# Mutating a nanobody against a Rhodobacterales DUF1476 protein

The target was a DUF1476 domain-containing protein from Rhodobacterales: MTTFDDREAAYEAKFVHDAEMEFLAQASRNKHIAFWAAALLGMTAEEAVRYAKDIIRVDLEEGGEKAVLAKLMADLKGERTEERVRQLMGEFLVEARERASKGEIRSML

The starting nanobody, numbered sequentially along its chain, was: QLQLVESGGGLVQAGGSMRLSCAASRNIRIDLMGWHRQAPGKQRELVAKIDGTDASYADSVKGRFTISRDNTKNTVYLQMNSLKVEDTAVYYCAAISAYDGGSYWGQGTQVTVSS

Here is the predicted structure of the unmutated complex.
């Protein structure tokens, strides 16, 4: 294997790893913001799990972070401001990225 | 997986003050924390809740009670001022976990307000 082949393989391995870490971080953010919102809405534990799955689906299928925010704002009906929700989503994502980079993402459970 | 232990309850004269504490077995920074109470013959009711720095209160205690938290001690407080006989109840610490969506409750602490 040549030096160029080794570098390309290293870039590909790093890209896959980074993508996996970012996916885990975004899933963790979506789970946390969903459980946070479910708590404010008075959901049972079963309802909160279903809500978290729906938030994850919205992220993946309906337009990513913008779609998630729109759904949260509609569901919360003035319980919190959009600025607060944006702030929490950002904080959850930063925390999730830090834990993912350390291999600790699953320890949040 | 989350354990909550209340302390600070007891007997107090009407018009007095009391602070309840709720110690958590883990970091509670992102959880919805709250205090509920159940008076004799009544249903359990939410008294106060806090997420981050955002606190809200039942109308019956607004202006008299303050919920707060110290995340370095994994502890939530309920400061109760201008206590009334009607505040007599068992007070429960509660959390809704942002990690698993579950509800967790302490054992309760009795608060008795005498005239």
């Amino acid at each position: 294997m040549t030096t160029f082949d080794d570098r390309e393989a290293a870039y590909e391995a790093k890209f896959v790893h980074d993508a996996e870490m970012e996916f885990l971080a975004q899933a963790s953010r979506n789970k946390h913001i969903a459980f946070w919102a479910a708590a404010l809405l008075g959901m049972t534990a079963e309802e909160a799990v279903r809500y978290a799955k729906d938030i994850i689906r919205v992220d993946l299928e309906e337009g990513g972070e913008k779609a998630v925010l729109a759904k949260l704002m509609a569901d919360l009906k003035g319980e919190r401001t959009e600025e607060r929700v944006r702030q929490l989503m950002g904080e959850f994502l930063v925390e999730a990225r830090e834990r993912a980079s350390k291999g600790e993402i699953r320890s949040m459970l | 997986q989350l354990q909550l232990v209340e302390s600070g309850g007891g007997l107090v004269q009407a018009g007095g003050s009391m602070r309840l504490s709720c110690a958590a077995s883990r970091n509670i920074r992102i959880d919805l924390m709250g205090w509920h109470r159940q008076a004799p013959g009544k249903q359990r009711e939410l008294v106060a809740k806090i997420d981050g720095t955002d606190a809200s209160y039942a109308d019956s205690v607004k202006g008299r009670f303050t919920i707060s938290r110290d995340n370095t001690k994994n502890t939530v407080y309920l400061q109760m001022n201008s206590l009334k006989v009607e505040d007599t109840a068992v007070y429960y610490c509660a959390a809704i976990s942002a990690y698993d969506g579950g509800s967790y409750w302490g054992q309760g602490t009795q608060v008795t307000v005498s005239s």

All structures and binding changes here were predicted by a computational model, not measured.

## Y99→W

Here's what Y99→W did to the starting binder: it sharply lowered predicted affinity. The CDR3 tyrosine had rested against target H32. With tryptophan, the model found no reliable binding pose, leaving the cause unclear.

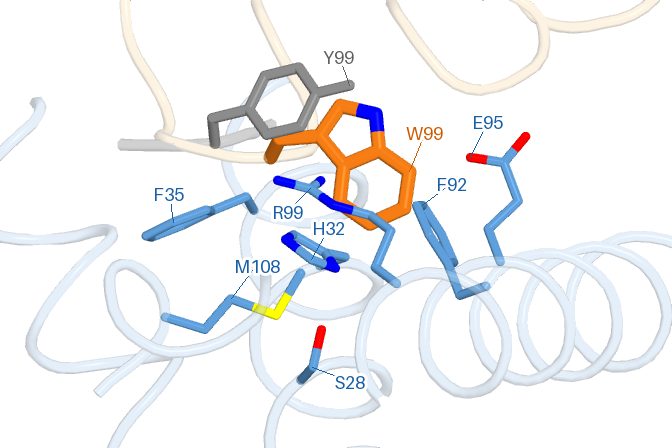
Y99→W near target H32, F92 and E95, with the old side chain gray, the new one orange and target residues blue. Here and below, any dashes link polar atoms that lie close in one sampled model; only those that persist from model to model count as bonds in the text.

## Y99→F

The predicted effect of Y99→F on affinity was strongly detrimental. Phenylalanine kept the ring that had met target H32, yet this candidate could not be placed confidently. The missing hydroxyl had made no hydrogen bond to the target in the starting design, so the contacts did not explain the loss.

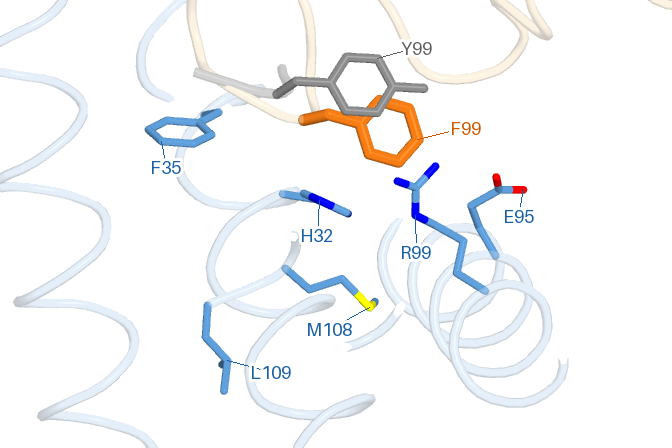
Y99→F near target H32, F35 and E95.

## L32→I

In this binder, L32→I greatly reduced modelled binding. The CDR1 leucine had sat against target A39, and its isomer gave no dependable pose. Branching closer to the backbone may have suited this spot poorly.

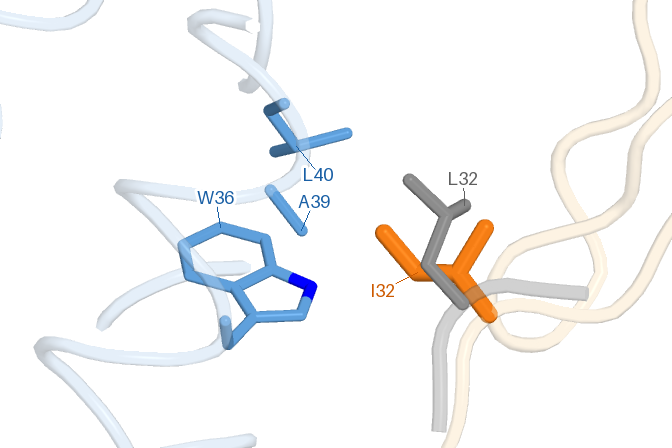
L32→I beside target W36, A39 and L40.

## D51→E

Here's what D51→E did: it greatly raised predicted affinity, making this candidate the current lead. The CDR2 aspartate had touched and hydrogen-bonded to target W36 while forming a salt bridge with target R80. Glutamate kept all that and also reached the target's L40 and R84. Its extra methylene probably supplied some hydrophobic contact while carrying the charge within range of R84.

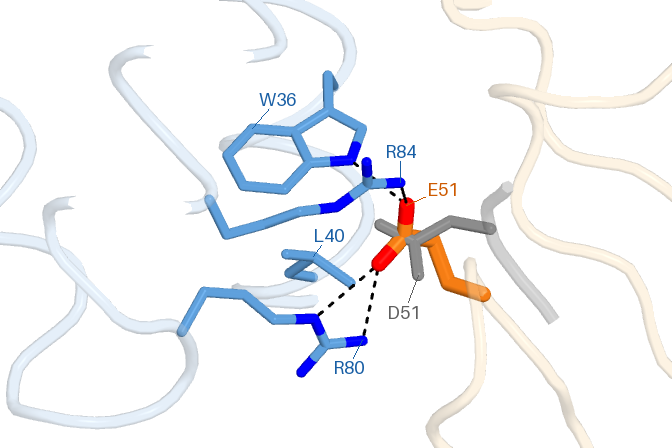
D51→E among target W36, L40, R80 and R84.

## E51→V

The expected effect of E51→V on affinity was severely detrimental, and no trustworthy pose emerged. Short, nonpolar valine could reproduce neither glutamate's hydrogen bond to target W36 nor its salt bridges with target R80 and R84, a likely reason for the drop.

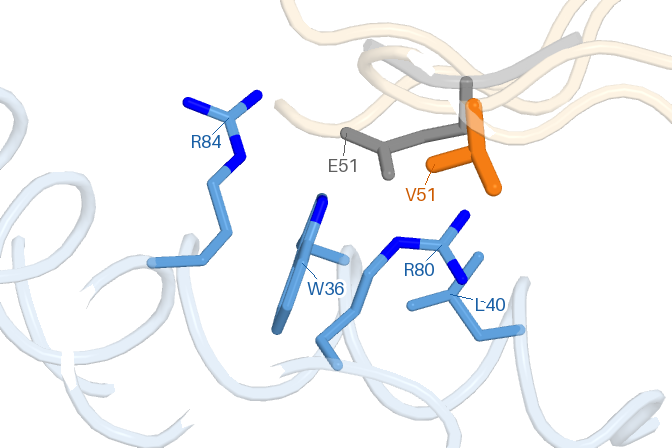
E51→V, laid onto the current lead's pose, with target W36, L40, R80 and R84.

## Y99→W alongside E51

In the binder carrying E51, Y99→W left predicted binding about the same. Tyrosine had contacted target H32 and E95, hydrogen-bonding to the latter. Tryptophan traded that bond for a backbone hydrogen bond with H32 and added contact with target F92. Perhaps the E51 anchor made the larger ring tolerable this time. The current lead kept Y99.

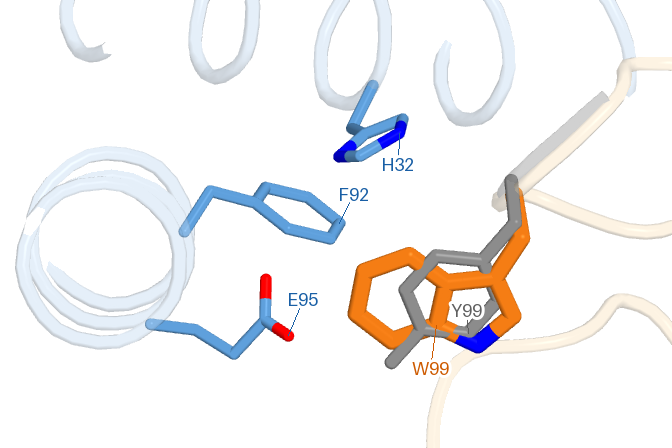
Y99→W with target H32, F92 and E95.

## S97→Y

Here's what S97→Y did: it lowered computed affinity. The CDR3 serine had grazed target F35, whereas tyrosine brushed target R99 and the pose shifted. Binder R29 gained contacts with target F92 and E95, but binder I30 left F92 and binder Y99 lost its hydrogen bond to E95. Accommodating the ring apparently cost more than it returned.

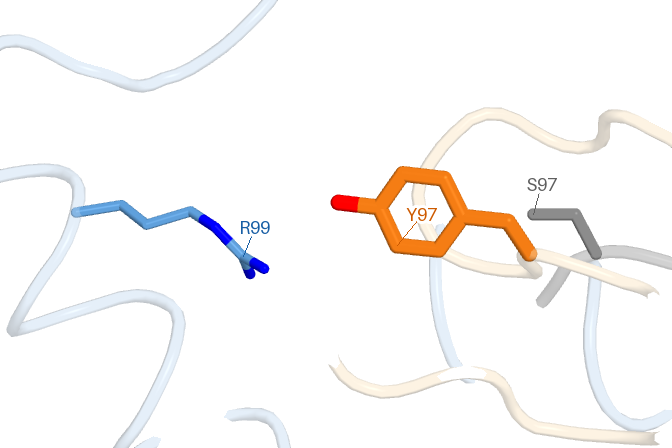
S97→Y near target R99.

## I96→K

The predicted effect of I96→K on affinity was beneficial, and K96 joined E51 in the current lead. Both side chains at this CDR3 position lay against target A39. Elsewhere, target E95 gained a salt bridge with binder R29 and lost its hydrogen bond with binder Y99. That exchange may have helped, though the local contact offered no explanation.

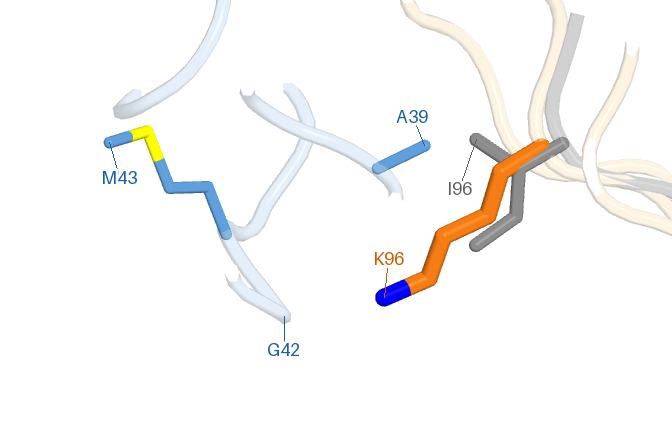
I96→K beside target A39, G42 and M43.

## R29→G, L32→I and A98→S

In this binder, R29→G, L32→I and A98→S together greatly reduced predicted binding. Glycine removed CDR1's salt bridges with target E91 and E95. Binder I32 kept target A39 and added L40, binder S98 kept target W36 and added F92, and binder Y99 gained a backbone hydrogen bond with target H32. Lost charge pairing may have outweighed these additions, but this candidate could not separate the mutations' effects.

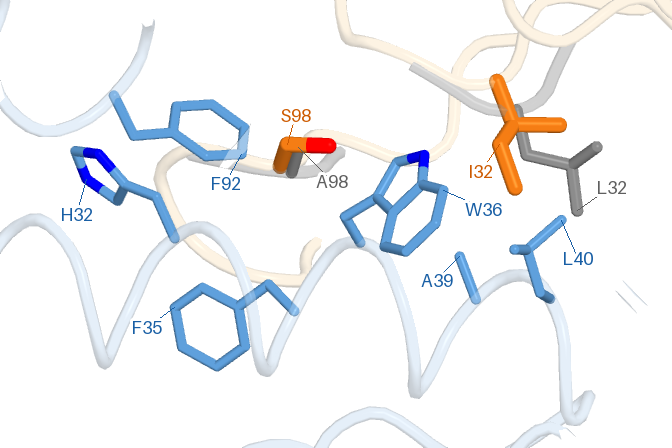
A98→S and L32→I with target W36, A39, L40 and F92.

## Y99→T

Here's what Y99→T did: it cut modelled affinity steeply. Threonine made a backbone hydrogen bond with target H32 but lost tyrosine's packing against it. A small side chain probably could not replace the ring's broad surface.

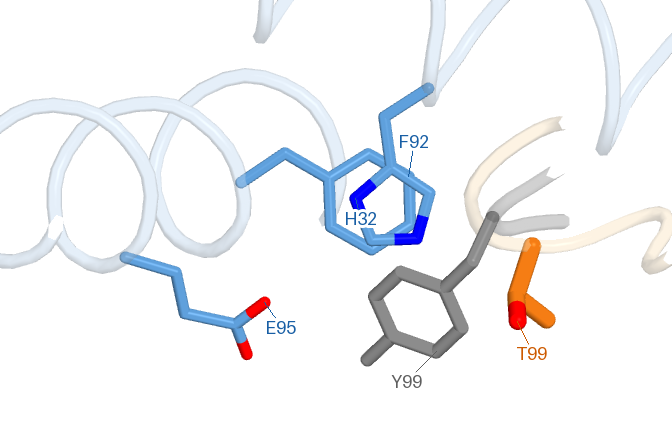
Y99→T near target H32, F92 and E95.

## R29→A

The computed effect of R29→A on affinity was strongly detrimental, and the pose became uncertain. Alanine lacked the reach and positive charge that had paired arginine with target E91 and E95. Made alone, this mutation strengthened the case that the acidic patch mattered.

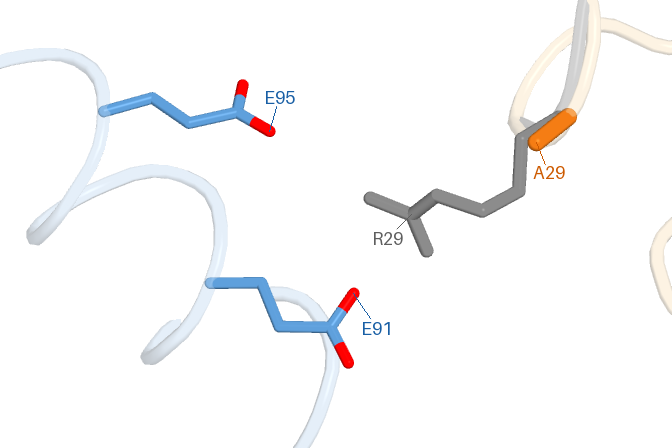
R29→A, laid onto the current lead's pose, with target E91 and E95.

## Y99→S

In this binder, Y99→S greatly weakened predicted binding. The model could not settle on a pose, but serine, like threonine, was presumably too small to cover target H32 as tyrosine had.

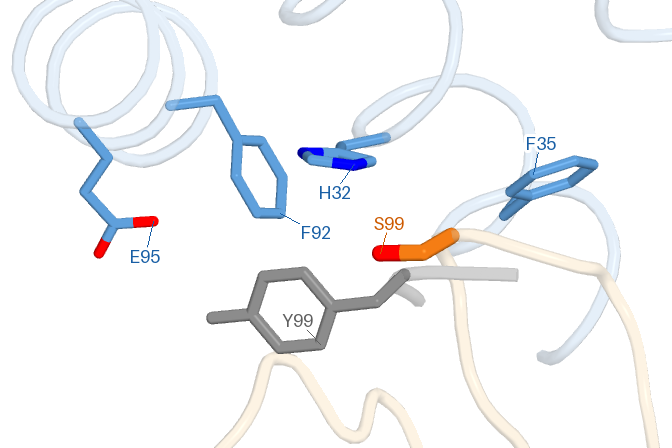
Y99→S, laid onto the current lead's pose, with target H32, F35, F92 and E95.

## D100→V

Here's what D100→V did: it lowered expected affinity. Both residues at this CDR3 position only skimmed target F35. Binder K96 gained a hydrogen bond to the backbone of target M43, and binder Y99 engaged target F92 and E95, but binder R29 lost its salt bridge to E95. These mixed changes gave no clear cause.

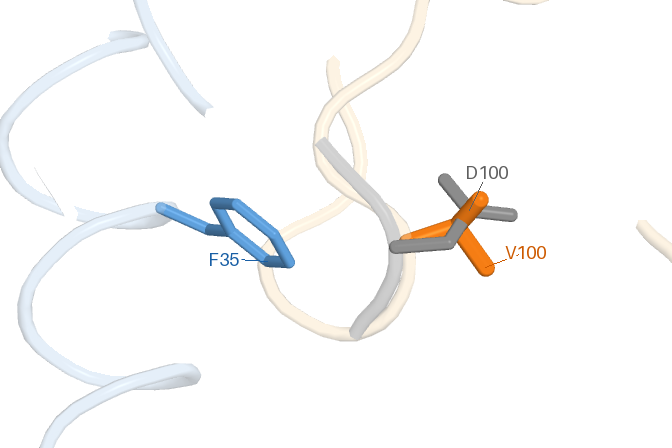
D100→V beside target F35.

## L32→D, E51→D and D54→K

The predicted effect of combining L32→D, E51→D and D54→K was severely detrimental, with no credible pose. The mutations put a charge where leucine had met target A39, shortened the acid that had reached target R84, and reversed the charge of binder D54, a partner of target R80. Any of these could have hurt.

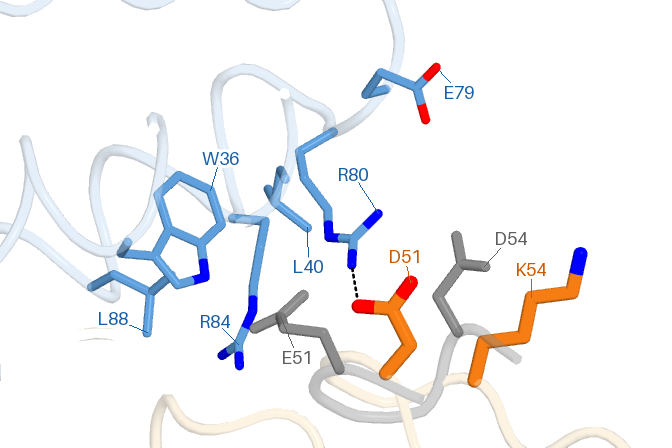
E51→D and D54→K with target W36, L40, R80 and R84.

## Y99→Q

In this binder, Y99→Q sharply reduced computed binding. Glutamine still lay against target H32 and also reached target R99, so the contacts alone did not account for the loss. A flexible amide may have been a poor substitute for a flat aromatic face.

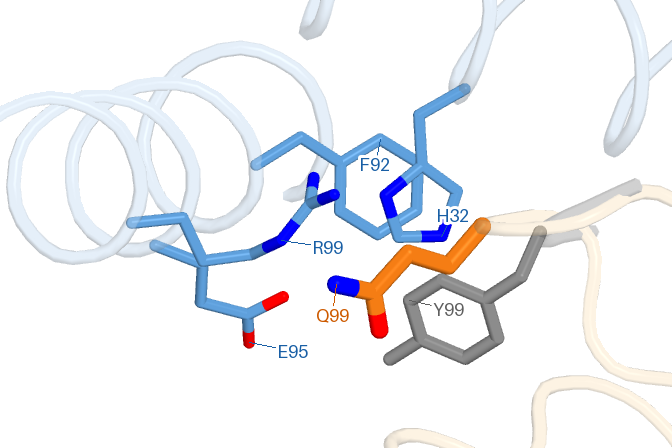
Y99→Q with target H32, F92, E95 and R99.

## I30→Y, K96→Q and G102→K

Here's what I30→Y, K96→Q and G102→K did together: they raised predicted affinity, and all entered the current lead. In CDR1, isoleucine had touched only target F92, while tyrosine spread across the target's L88, E91 and F92 and hydrogen-bonded to E91. A ring tipped with a hydroxyl plausibly suited this partly greasy, partly acidic surface.

Binder Q96 stayed against target A39 and added a hydrogen bond to the backbone of target M43. Binder K102, like the glycine before it, hardly reached target A45. Meanwhile, target E95 swapped its salt bridge with binder R29 for a hydrogen bond with binder Y99. No single mutation could be credited with the gain.

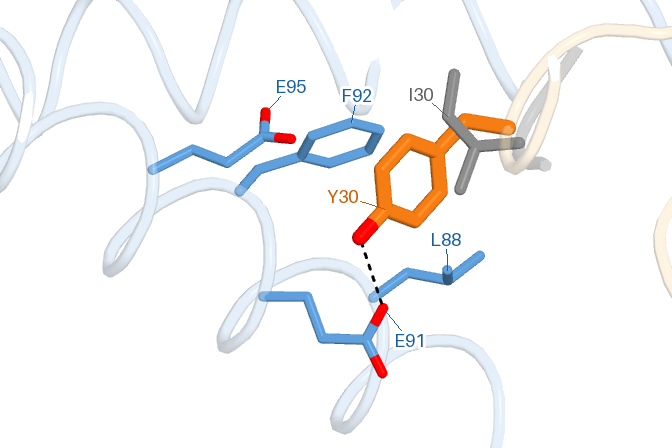
I30→Y with target L88, E91, F92 and E95.

## S97→I

The modelled effect of S97→I on affinity was detrimental. Where serine had only grazed target F35, isoleucine nestled against the target's F35, A39, A45 and A48, and binder L32 and Y99 gained contacts too. However, binder Q96 lost its hold on target A39 and M43, and binder R29 lost its salt bridge to target E91. The added bulk seemingly displaced more valuable interactions.

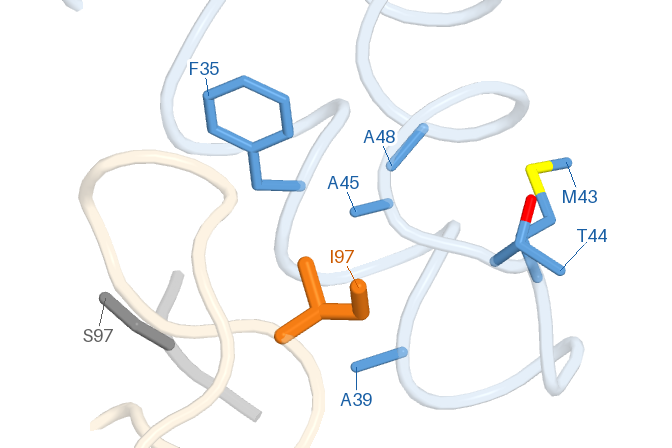
S97→I among target F35, A39, M43, A45 and A48.

## The best candidate: I30→Y, D51→E, I96→Q and G102→K

The top-ranked candidate had a confidently modelled interface and was predicted to bind far better than the starting nanobody.

Its sequence was: QLQLVESGGGLVQAGGSMRLSCAASRNIRYDLMGWHRQAPGKQRELVAKIEGTDASYADSVKGRFTISRDNTKNTVYLQMNSLKVEDTAVYYCAAQSAYDGKSYWGQGTQVTVSS

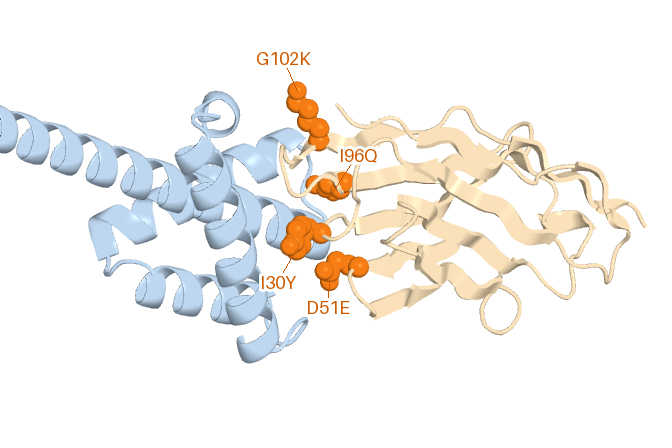
The whole final complex, with the target pale blue, the binder pale orange and side chains that differ from the start as orange spheres.

## What this target wants from a binder

The predictions favored complementary charges with enough reach. In CDR2, that meant glutamate at 51, meeting the target's W36, L40, R80 and R84, where aspartate and valine both fared far worse. Binder D54 also paired with R80, though it was never mutated alone. In CDR1, they favored arginine at 29, facing target E91.

For packing, they favored binder L32 against target A39 and an aromatic residue at binder position 99 against target H32. Tyrosine was the dependable choice there: tryptophan matched it only with E51 present, and phenylalanine fared poorly in its only test, without E51. Binder A98 sat against target W36. Binder Y30, covering target L88, E91 and F92, and binder Q96, reaching the target's M43 backbone, were favored as a package with K102.

The predictions argued against removing the interface charges, putting isoleucine at binder position 32, dropping the ring at 99, swapping D100 for valine, or replacing S97 with something bulky. Extra contacts at one position did not ensure better predicted binding when others were lost along the way.